The target is a LysR family transcriptional regulator from Candidatus Vesicomyosocius, or possibly just one domain of it. Proteins of this family control bacterial genes by binding DNA.

Target sequence: MINFTLKQLYSFEAVIRLSSFTKASKELNITQPAVYMQIQQLQKNIGSDLVNIKGKSIHPTFIGNKLYQTCLKVINKLEQTKSDIEKTLNLNSRHI

The starting design was a minibinder of 79 residues: MFDVEKFFKSMSPESQRRLDKAFSELMNAIANGDRETAEEKGAEMAEIVSKSPNGEEVAEAFGMLGLADELFEDEEEEQ

The two are predicted to dock like this:
Amino acid sequence: MINFTLKQLYSFEAVIRLSSFTKASKELNITQPAVYMQIQQLQKNIGSDLVNIKGKSIHPTFIGNKLYQTCLKVINKLEQTKSDIEKTLNLNSRHI
Amino acid sequence: MFDVEKFFKSMSPESQRRLDKAFSELMNAIANGDRETAEEKGAEMAEIVSKSPNGEEVAEAFGMLGLADELFEDEEEEQ
Repeated sequence: MINFTLKQLYSFEAVIRLSSFTKASKELNITQPAVYMQIQQLQKNIGSDLVNIKGKSIHPTFIGNKLYQTCLKVINKLEQTKSDIEKTLNLNSRHI
Repeated sequence: MFDVEKFFKSMSPESQRRLDKAFSELMNAIANGDRETAEEKGAEMAEIVSKSPNGEEVAEAFGMLGLADELFEDEEEEQ
């Protein structure tokens, strides 16, 4: 059973894609330590390190790279579904 | 499960900015191999967080006082 949150997933994806806590925190509108802690919680839930942050850049571990690829697909599907739901619910009503 | 986003957003905007600055300085110190500055900035982060309700618990749970040690990967203390 999946036991991590969407917030953890988005934080992880952003940090890997942007290779930067600063850029990820700005995109997610939370502090850098918050992004770091989201990733730490995700790693505890998975039971494995997902990110190597030593040195100059941030890199996924082997398991982290597998999760990252899945994260991209899940996030894309959710965002598309959200857009479809918004169109269906007439949230963009132009009459009245 | 502890709601990380809710806690940090409950801090004042000024405290959030100070915390981000200290984190950036910590990461920069690690990149330069400056352990002393990294430890100083970790302590500064812990102080900023501990001023909030339950902040001491949050700082302890996430190891803010030892954050520099974690990011340097505590070298073995042998011999």

The target site includes the helical residues Lys7, Phe21, Gln32, Pro33, Ala34, Tyr36, Met37, Gln38, Gln40 and Gln41, along with Thr31 and the stretch from Ile53 to Lys56 in loops. All structures and outcomes here came from a structure prediction model, and real binding may differ.

Each variant was built on and compared with the parent sequence, meaning the best design up to that point. At first this was the starting design, which the model could not place on the target with confidence.

## Variant 1: F8Y+F62W

F8Y+F62W came out behind in the prediction. The binder's Phe8, in helix 1, gained a hydroxyl, and its Phe62, in helix 4, became a larger double ring. Neither design had a reliable position on the target, so contacts could not explain the loss.

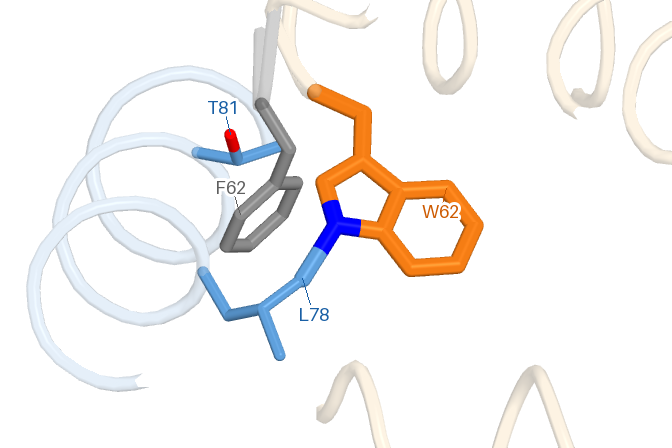
F62W near the target's Leu78 and Thr81, with the old binder laid onto the new pose; close-ups show old side chains in gray, new ones in orange and target residues in blue. Only one of the repeated predictions is pictured each time, with dashes for its possible hydrogen bonds; the discussion ignores those that don't recur across predictions.

## Variant 2: L19R

With L19R, in the binder's helix 2, the design fell behind the parent sequence. Trading leucine for a long, charged arginine may have disturbed hydrophobic packing, but the pose was too uncertain to tell.

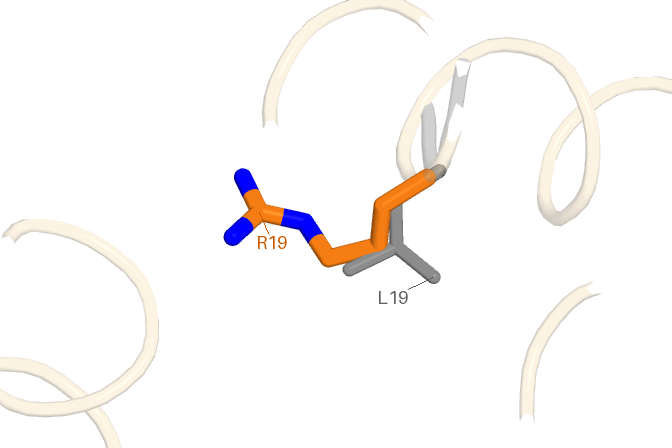
L19R, with the old binder laid onto the new pose and no target residue near enough to draw.

## Variant 3: E5K

E5K came out behind in the prediction. It turned a negative charge in the binder's helix 1 into a positive one. Docking remained unresolved, so no particular repulsion could be blamed.

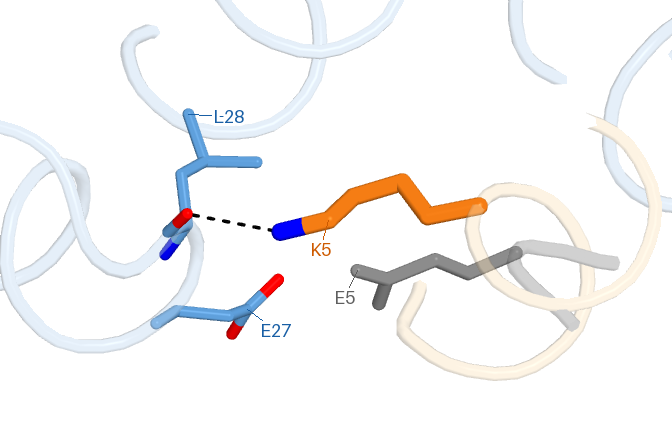
E5K beside the target's Glu27 and Leu28, with the old binder laid onto the new pose.

## Variant 4: F8M+D20N+F62Y+E73A

The prediction put F8M+D20N+F62Y+E73A behind the parent sequence. The binder lost a ring in helix 1 and an acid in each of helices 2 and 4, while its Phe62 gained a hydroxyl. With no dependable interface, the effects could not be separated.

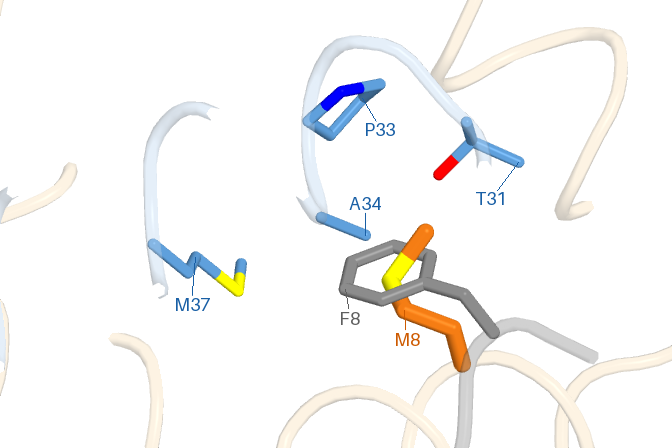
F8M with the target's Thr31, Pro33, Ala34 and Met37.

## Variant 5: F8S

F8S on its own came out behind. Serine is small and polar, so the binder's helix 1 may have missed the hydrophobic bulk of phenylalanine. There were no trustworthy contacts to support that reading.

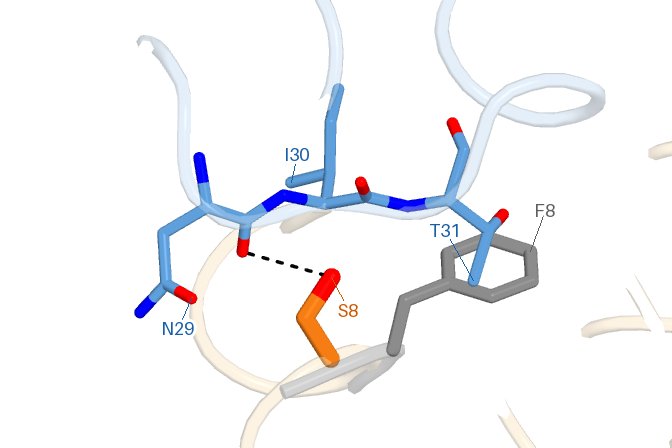
F8S near the target's Asn29, Ile30 and Thr31, with the old binder laid onto the new pose.

## Variant 6: V4W+F8N+L19V+E73D

V4W+F8N+L19V+E73D trailed the parent sequence in the prediction. The binder's helix 1 received a bulky tryptophan and a polar asparagine, and side chains in helices 2 and 4 were shortened. Asparagine, valine and aspartate suit helices less well than the residues they replaced, a possible cost in a design that still had no settled pose.

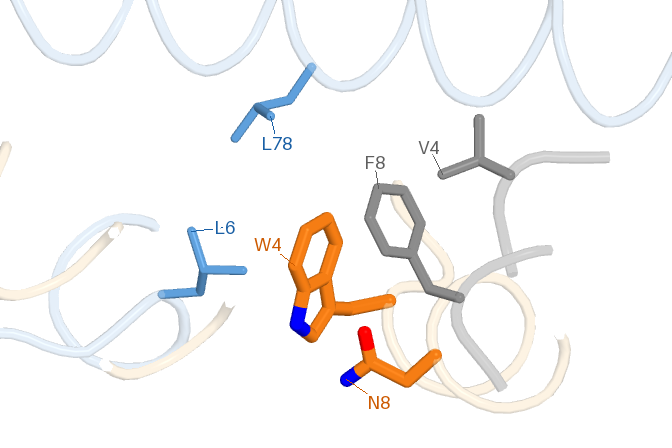
V4W and F8N with the target's Leu6 and Leu78, the old binder laid onto the new pose.

## Variant 7: K9R+F23I

K9R+F23I came out about level. The binder kept its positive charge in helix 1 and swapped an aromatic ring for a branched hydrocarbon in helix 2. As neither design docked convincingly, the tie said little about what an interface would need here.

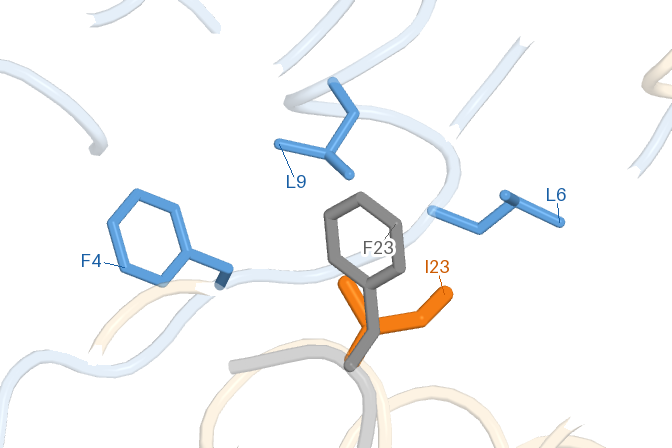
F23I near the target's Phe4, Leu6 and Leu9, with the old binder laid onto the new pose.

## Variant 8: E5D+E73P

E5D+E73P left the prediction essentially unchanged. It shortened an acid in the binder's helix 1 and put a proline late in helix 4, where a helix breaker may matter little. The binder's placement stayed uncertain, and the starting design remained the parent sequence.

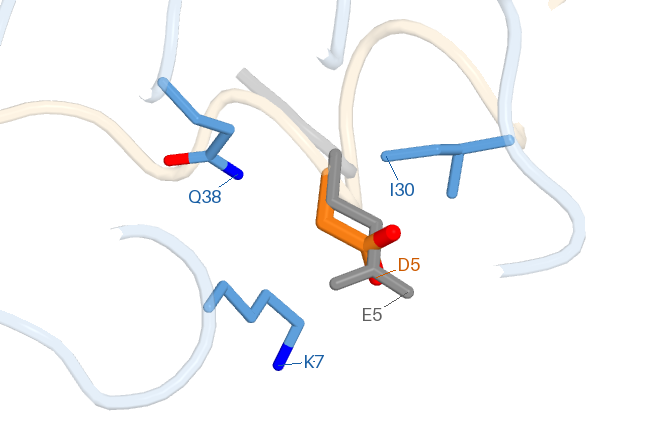
E5D with the target's Lys7, Ile30 and Gln38.

## Variant 9: D20A+M64F+L67V+L71M

D20A+M64F+L67V+L71M landed behind in the prediction. It removed an acid from the binder's helix 2 and reshaped three hydrophobic side chains in helix 4. No clear binding mode emerged to show which change was responsible.

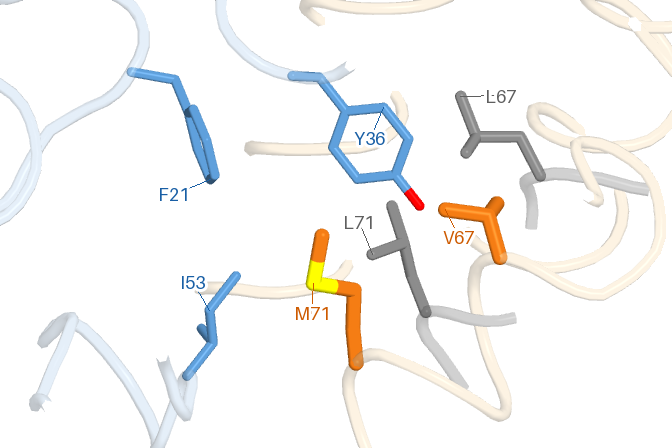
L71M and L67V with the target's Phe21, Tyr36 and Ile53.

## Variant 10: A61M+E70K

A61M+E70K came out far ahead in the prediction and became the parent sequence. Both mutations lay in the binder's helix 4, and the model could now place the binder on the target.

The new side chains hardly explained this. The binder's Met61 had no consistent target contact, and its Lys70 only grazed the target's Tyr36 and Gln40. The larger methionine or the reversed charge may have helped the helices settle into a useful arrangement, but neither was tested alone.

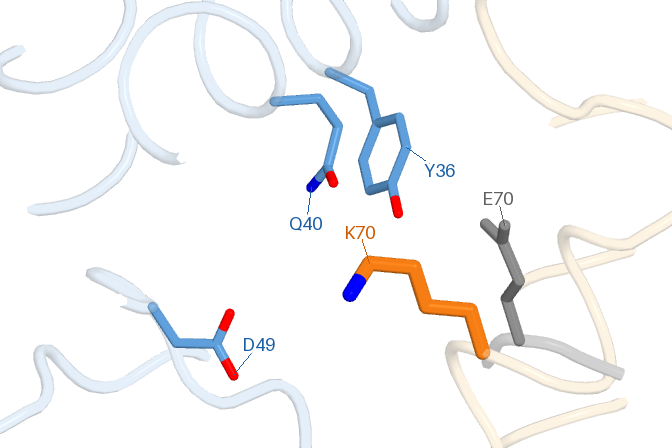
E70K with the target's Tyr36, Gln40 and Asp49.

## Variant 11: M1Q+F23L+M45A+F62M

M1Q+F23L+M45A+F62M came out far behind, and the pose became uncertain again. In the parent sequence, the binder's Phe23 in helix 2 had nestled against the target's Phe21, Gln32, Pro33 and Tyr36. The binder's Met45 in helix 3 had rested on Pro33, its Phe62 in helix 4 on Met37, and its terminal Met1 had brushed Thr5.

Removing two rings and most of a methionine probably stripped too much packing from this largely hydrophobic patch, though no single mutation could be blamed.

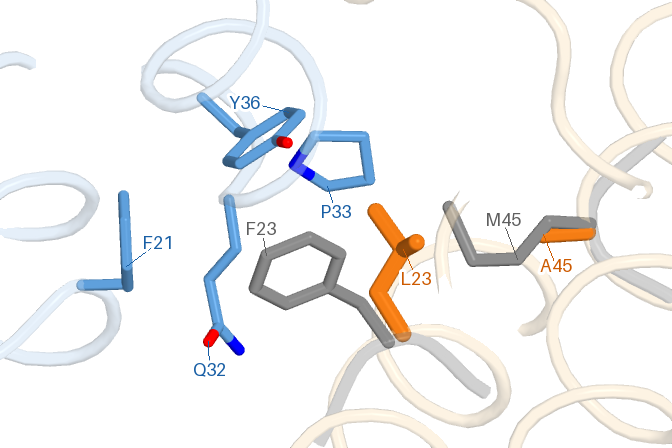
F23L and M45A with the target's Phe21, Gln32, Pro33 and Tyr36, the variant laid onto the earlier design's pose.

## Variant 12: F72Q

F72Q moved ahead in the prediction and was carried forward. Neither phenylalanine nor glutamine at this helix 4 position kept in touch with the target, but contacts shifted nearby. The binder's Leu65 took over from Leu67 against the target's Tyr36, and the binder's Phe62 left Met37.

The effect therefore looked indirect. Replacing an unengaged hydrophobic ring with a polar side chain may have let helix 4 sit differently.

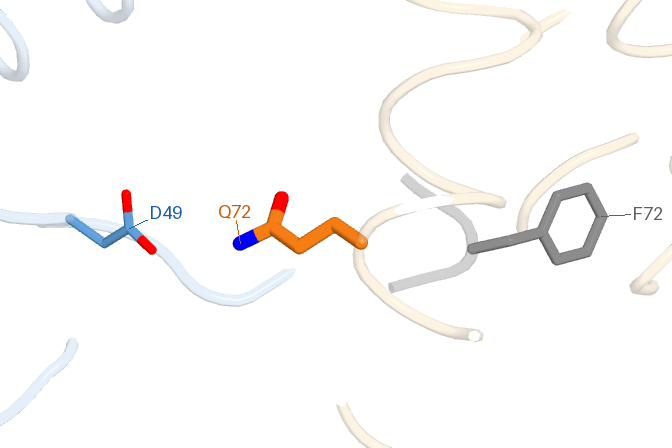
F72Q near the target's Asp49, with the old binder laid onto the new pose.

## Variant 13: M1S+A68L+K70E+D74A

M1S+A68L+K70E+D74A came out ahead and became the next parent sequence. In the binder's helix 4, Leu68 reached the target's Ile53, which alanine had not done. Positions 70 and 74 in that helix had no lasting target contact before or after, and the return to Glu70 showed that lysine was dispensable there by this stage.

At the binder's terminus, Ser1 gave up methionine's contact with the target's Thr5. The binder's Phe62 gained Tyr36, while its Gln16 and Asp20 stopped packing against Thr31 and its Ala31 left Gly55. The hydrophobic pairing of leucine with isoleucine was a plausible source of the gain, but it was not isolated.

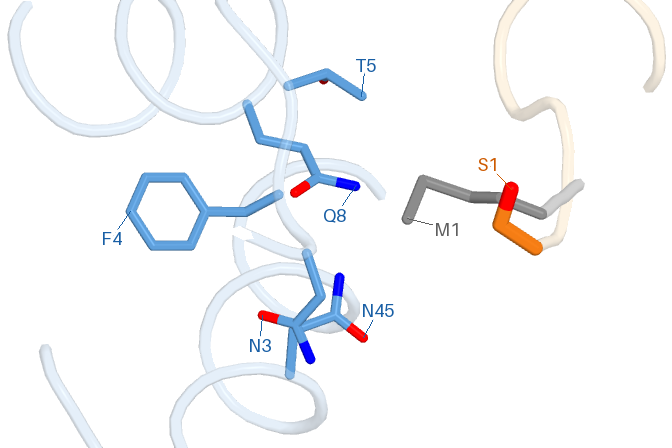
M1S with the target's Asn3, Phe4, Thr5, Gln8 and Asn45.

## Variant 14: F23Y

F23Y fell far behind in the prediction. The binder's Phe23, in helix 2, had been lodged among the target's Phe21, Gln32, Pro33 and Tyr36, and adding just a hydroxyl left the model unsure where the binder belonged.

Phenylalanine suits such surroundings because its flat, nonpolar ring packs well against proline and other aromatics. The hydroxyl may have lacked room, or been buried without a hydrogen-bonding partner.

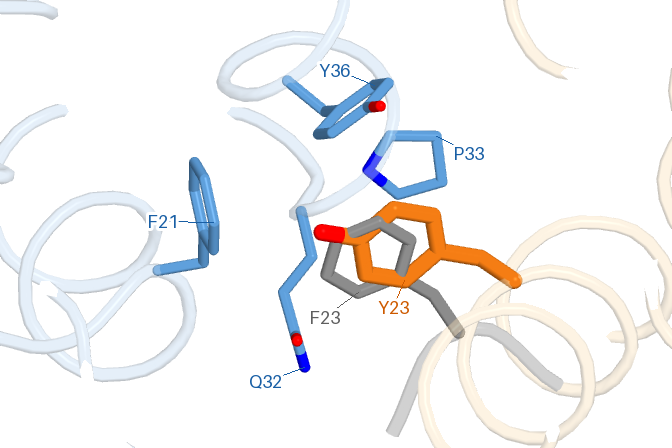
F23Y with the target's Phe21, Gln32, Pro33 and Tyr36.

## Variant 15: F2I+V4H+D20T+F23W

The prediction placed F2I+V4H+D20T+F23W far behind, with no reliable pose. In the binder's opening loop, Phe2 had touched the target's Met37 and made a backbone hydrogen bond to Gln41. Its Val4, in helix 1, had sat against Ala34, Met37, Gln38 and Gln41. In helix 2, its Asp20 had hydrogen-bonded to Gln32, next to the Phe23 pocket.

Tryptophan may have been too large for that pocket, which would fit the tyrosine result. The bulkier, more polar histidine or the other mutations could also have contributed.

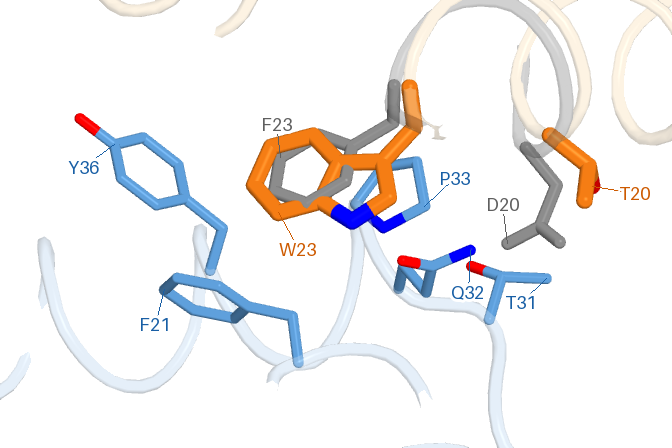
F23W and D20T with the target's Phe21, Thr31, Gln32, Pro33 and Tyr36, the variant laid onto the earlier design's pose.

## Variant 16: D20E

D20E came out roughly even, so the parent sequence kept aspartate. In the binder's helix 2, Asp20 had hydrogen-bonded to both the backbone and side chain of the target's Gln32 and packed against Gln32 and Pro33. The longer glutamate lay against Thr31 instead, and the backbone hydrogen bond from the binder's Phe2 to Gln41 also disappeared.

Losing these bonds cost little, perhaps because water competes for exposed polar groups, or because the new contact compensated.

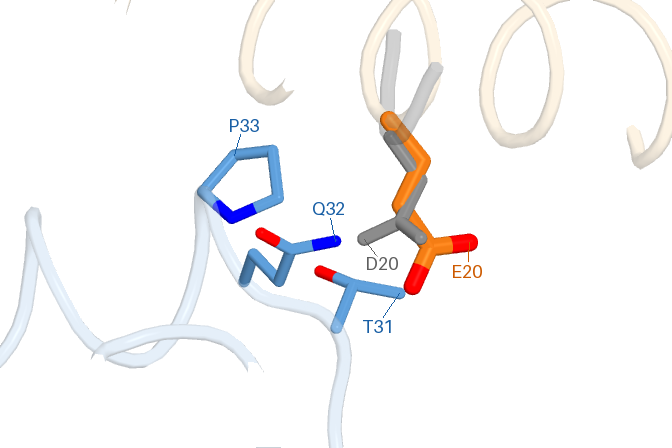
D20E with the target's Thr31, Gln32 and Pro33.

## Variant 17: F8M+A31R

F8M+A31R came out ahead in the prediction and was kept. In the binder's helix 1, Phe8 had covered the target's Pro33, Ala34 and Met37, whereas Met8 kept Met37 and reached Thr31. In helix 2, the binder's Arg31 packed against the target's Lys56, as alanine had.

Flexible methionine may have fitted this surface better, or arginine's long stem may have offered more packing despite the like charges. The pair was not separated. F8M had also appeared in variant 4, which came out behind, but with different companions and no established pose.

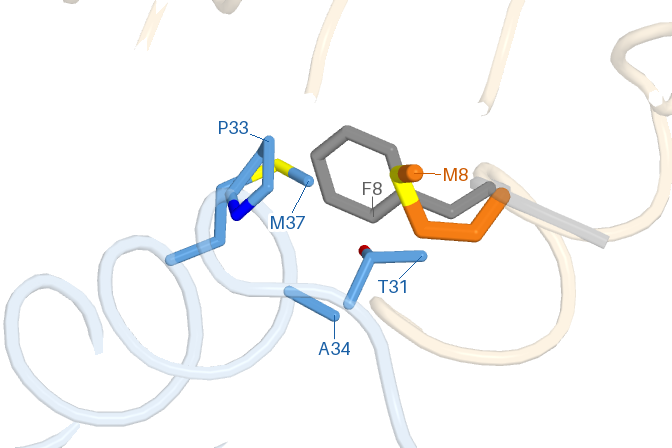
F8M with the target's Thr31, Pro33, Ala34 and Met37.

## What this target wants

Variant 17 was the best design overall, far ahead of the start and with a confidently predicted interface. It carried M1S+F8M+A31R+A61M+A68L+F72Q+D74A.

Final sequence: SFDVEKFMKSMSPESQRRLDKAFSELMNAIRNGDRETAEEKGAEMAEIVSKSPNGEEVAEMFGMLGLLDELQEAEEEEQ

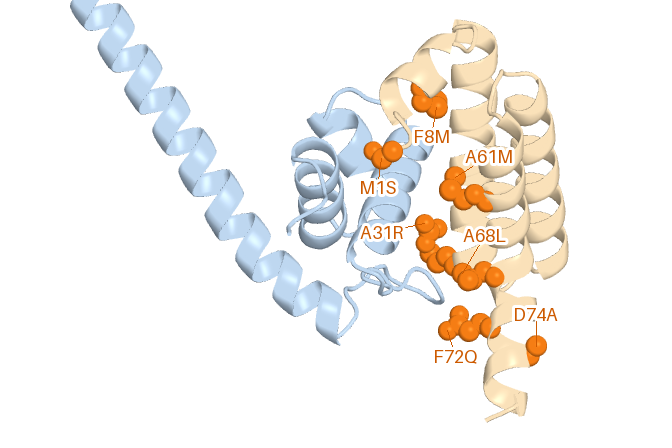
The whole final complex, with the target in pale blue, the binder in pale orange and side chains that differ from the start as orange spheres.

The predictions favor hydrophobic cover over the target's Pro33, Tyr36 and Met37. The clearest requirement is phenylalanine at binder position 23, set among the target's Phe21, Gln32, Pro33 and Tyr36. Around it, the binder's Leu19, Met45 and Phe62 met Pro33, and its Val4, Phe7, Met8, Val58, Met61 and Phe62 surrounded Met37. The binder's Met61, Phe62 and Leu65 also lay against Tyr36, its Met27 against Phe21, and its Ile30 and Leu68 against Ile53. Nonpolar side chains appear to suit all these positions, though most were never tested singly.

At the rim, the modelled interface favors matched polar groups. The binder's Glu5 and Asp69 formed salt bridges with the target's Lys7 and Lys54, respectively, and its Asp20 and Ser24 hydrogen-bonded to Gln32. Either acid served at binder position 20, and glutamine was preferred to phenylalanine at position 72, away from the contacts.

The predictions argue most strongly against tyrosine at binder position 23. Leucine and tryptophan there also came out far behind, though only alongside other mutations, and isoleucine tied only before there was a reliable pose. Trimming several central hydrophobic residues at once is also best avoided, as are the changes that came out behind alone in the starting design: lysine at position 5, serine at 8 and arginine at 19.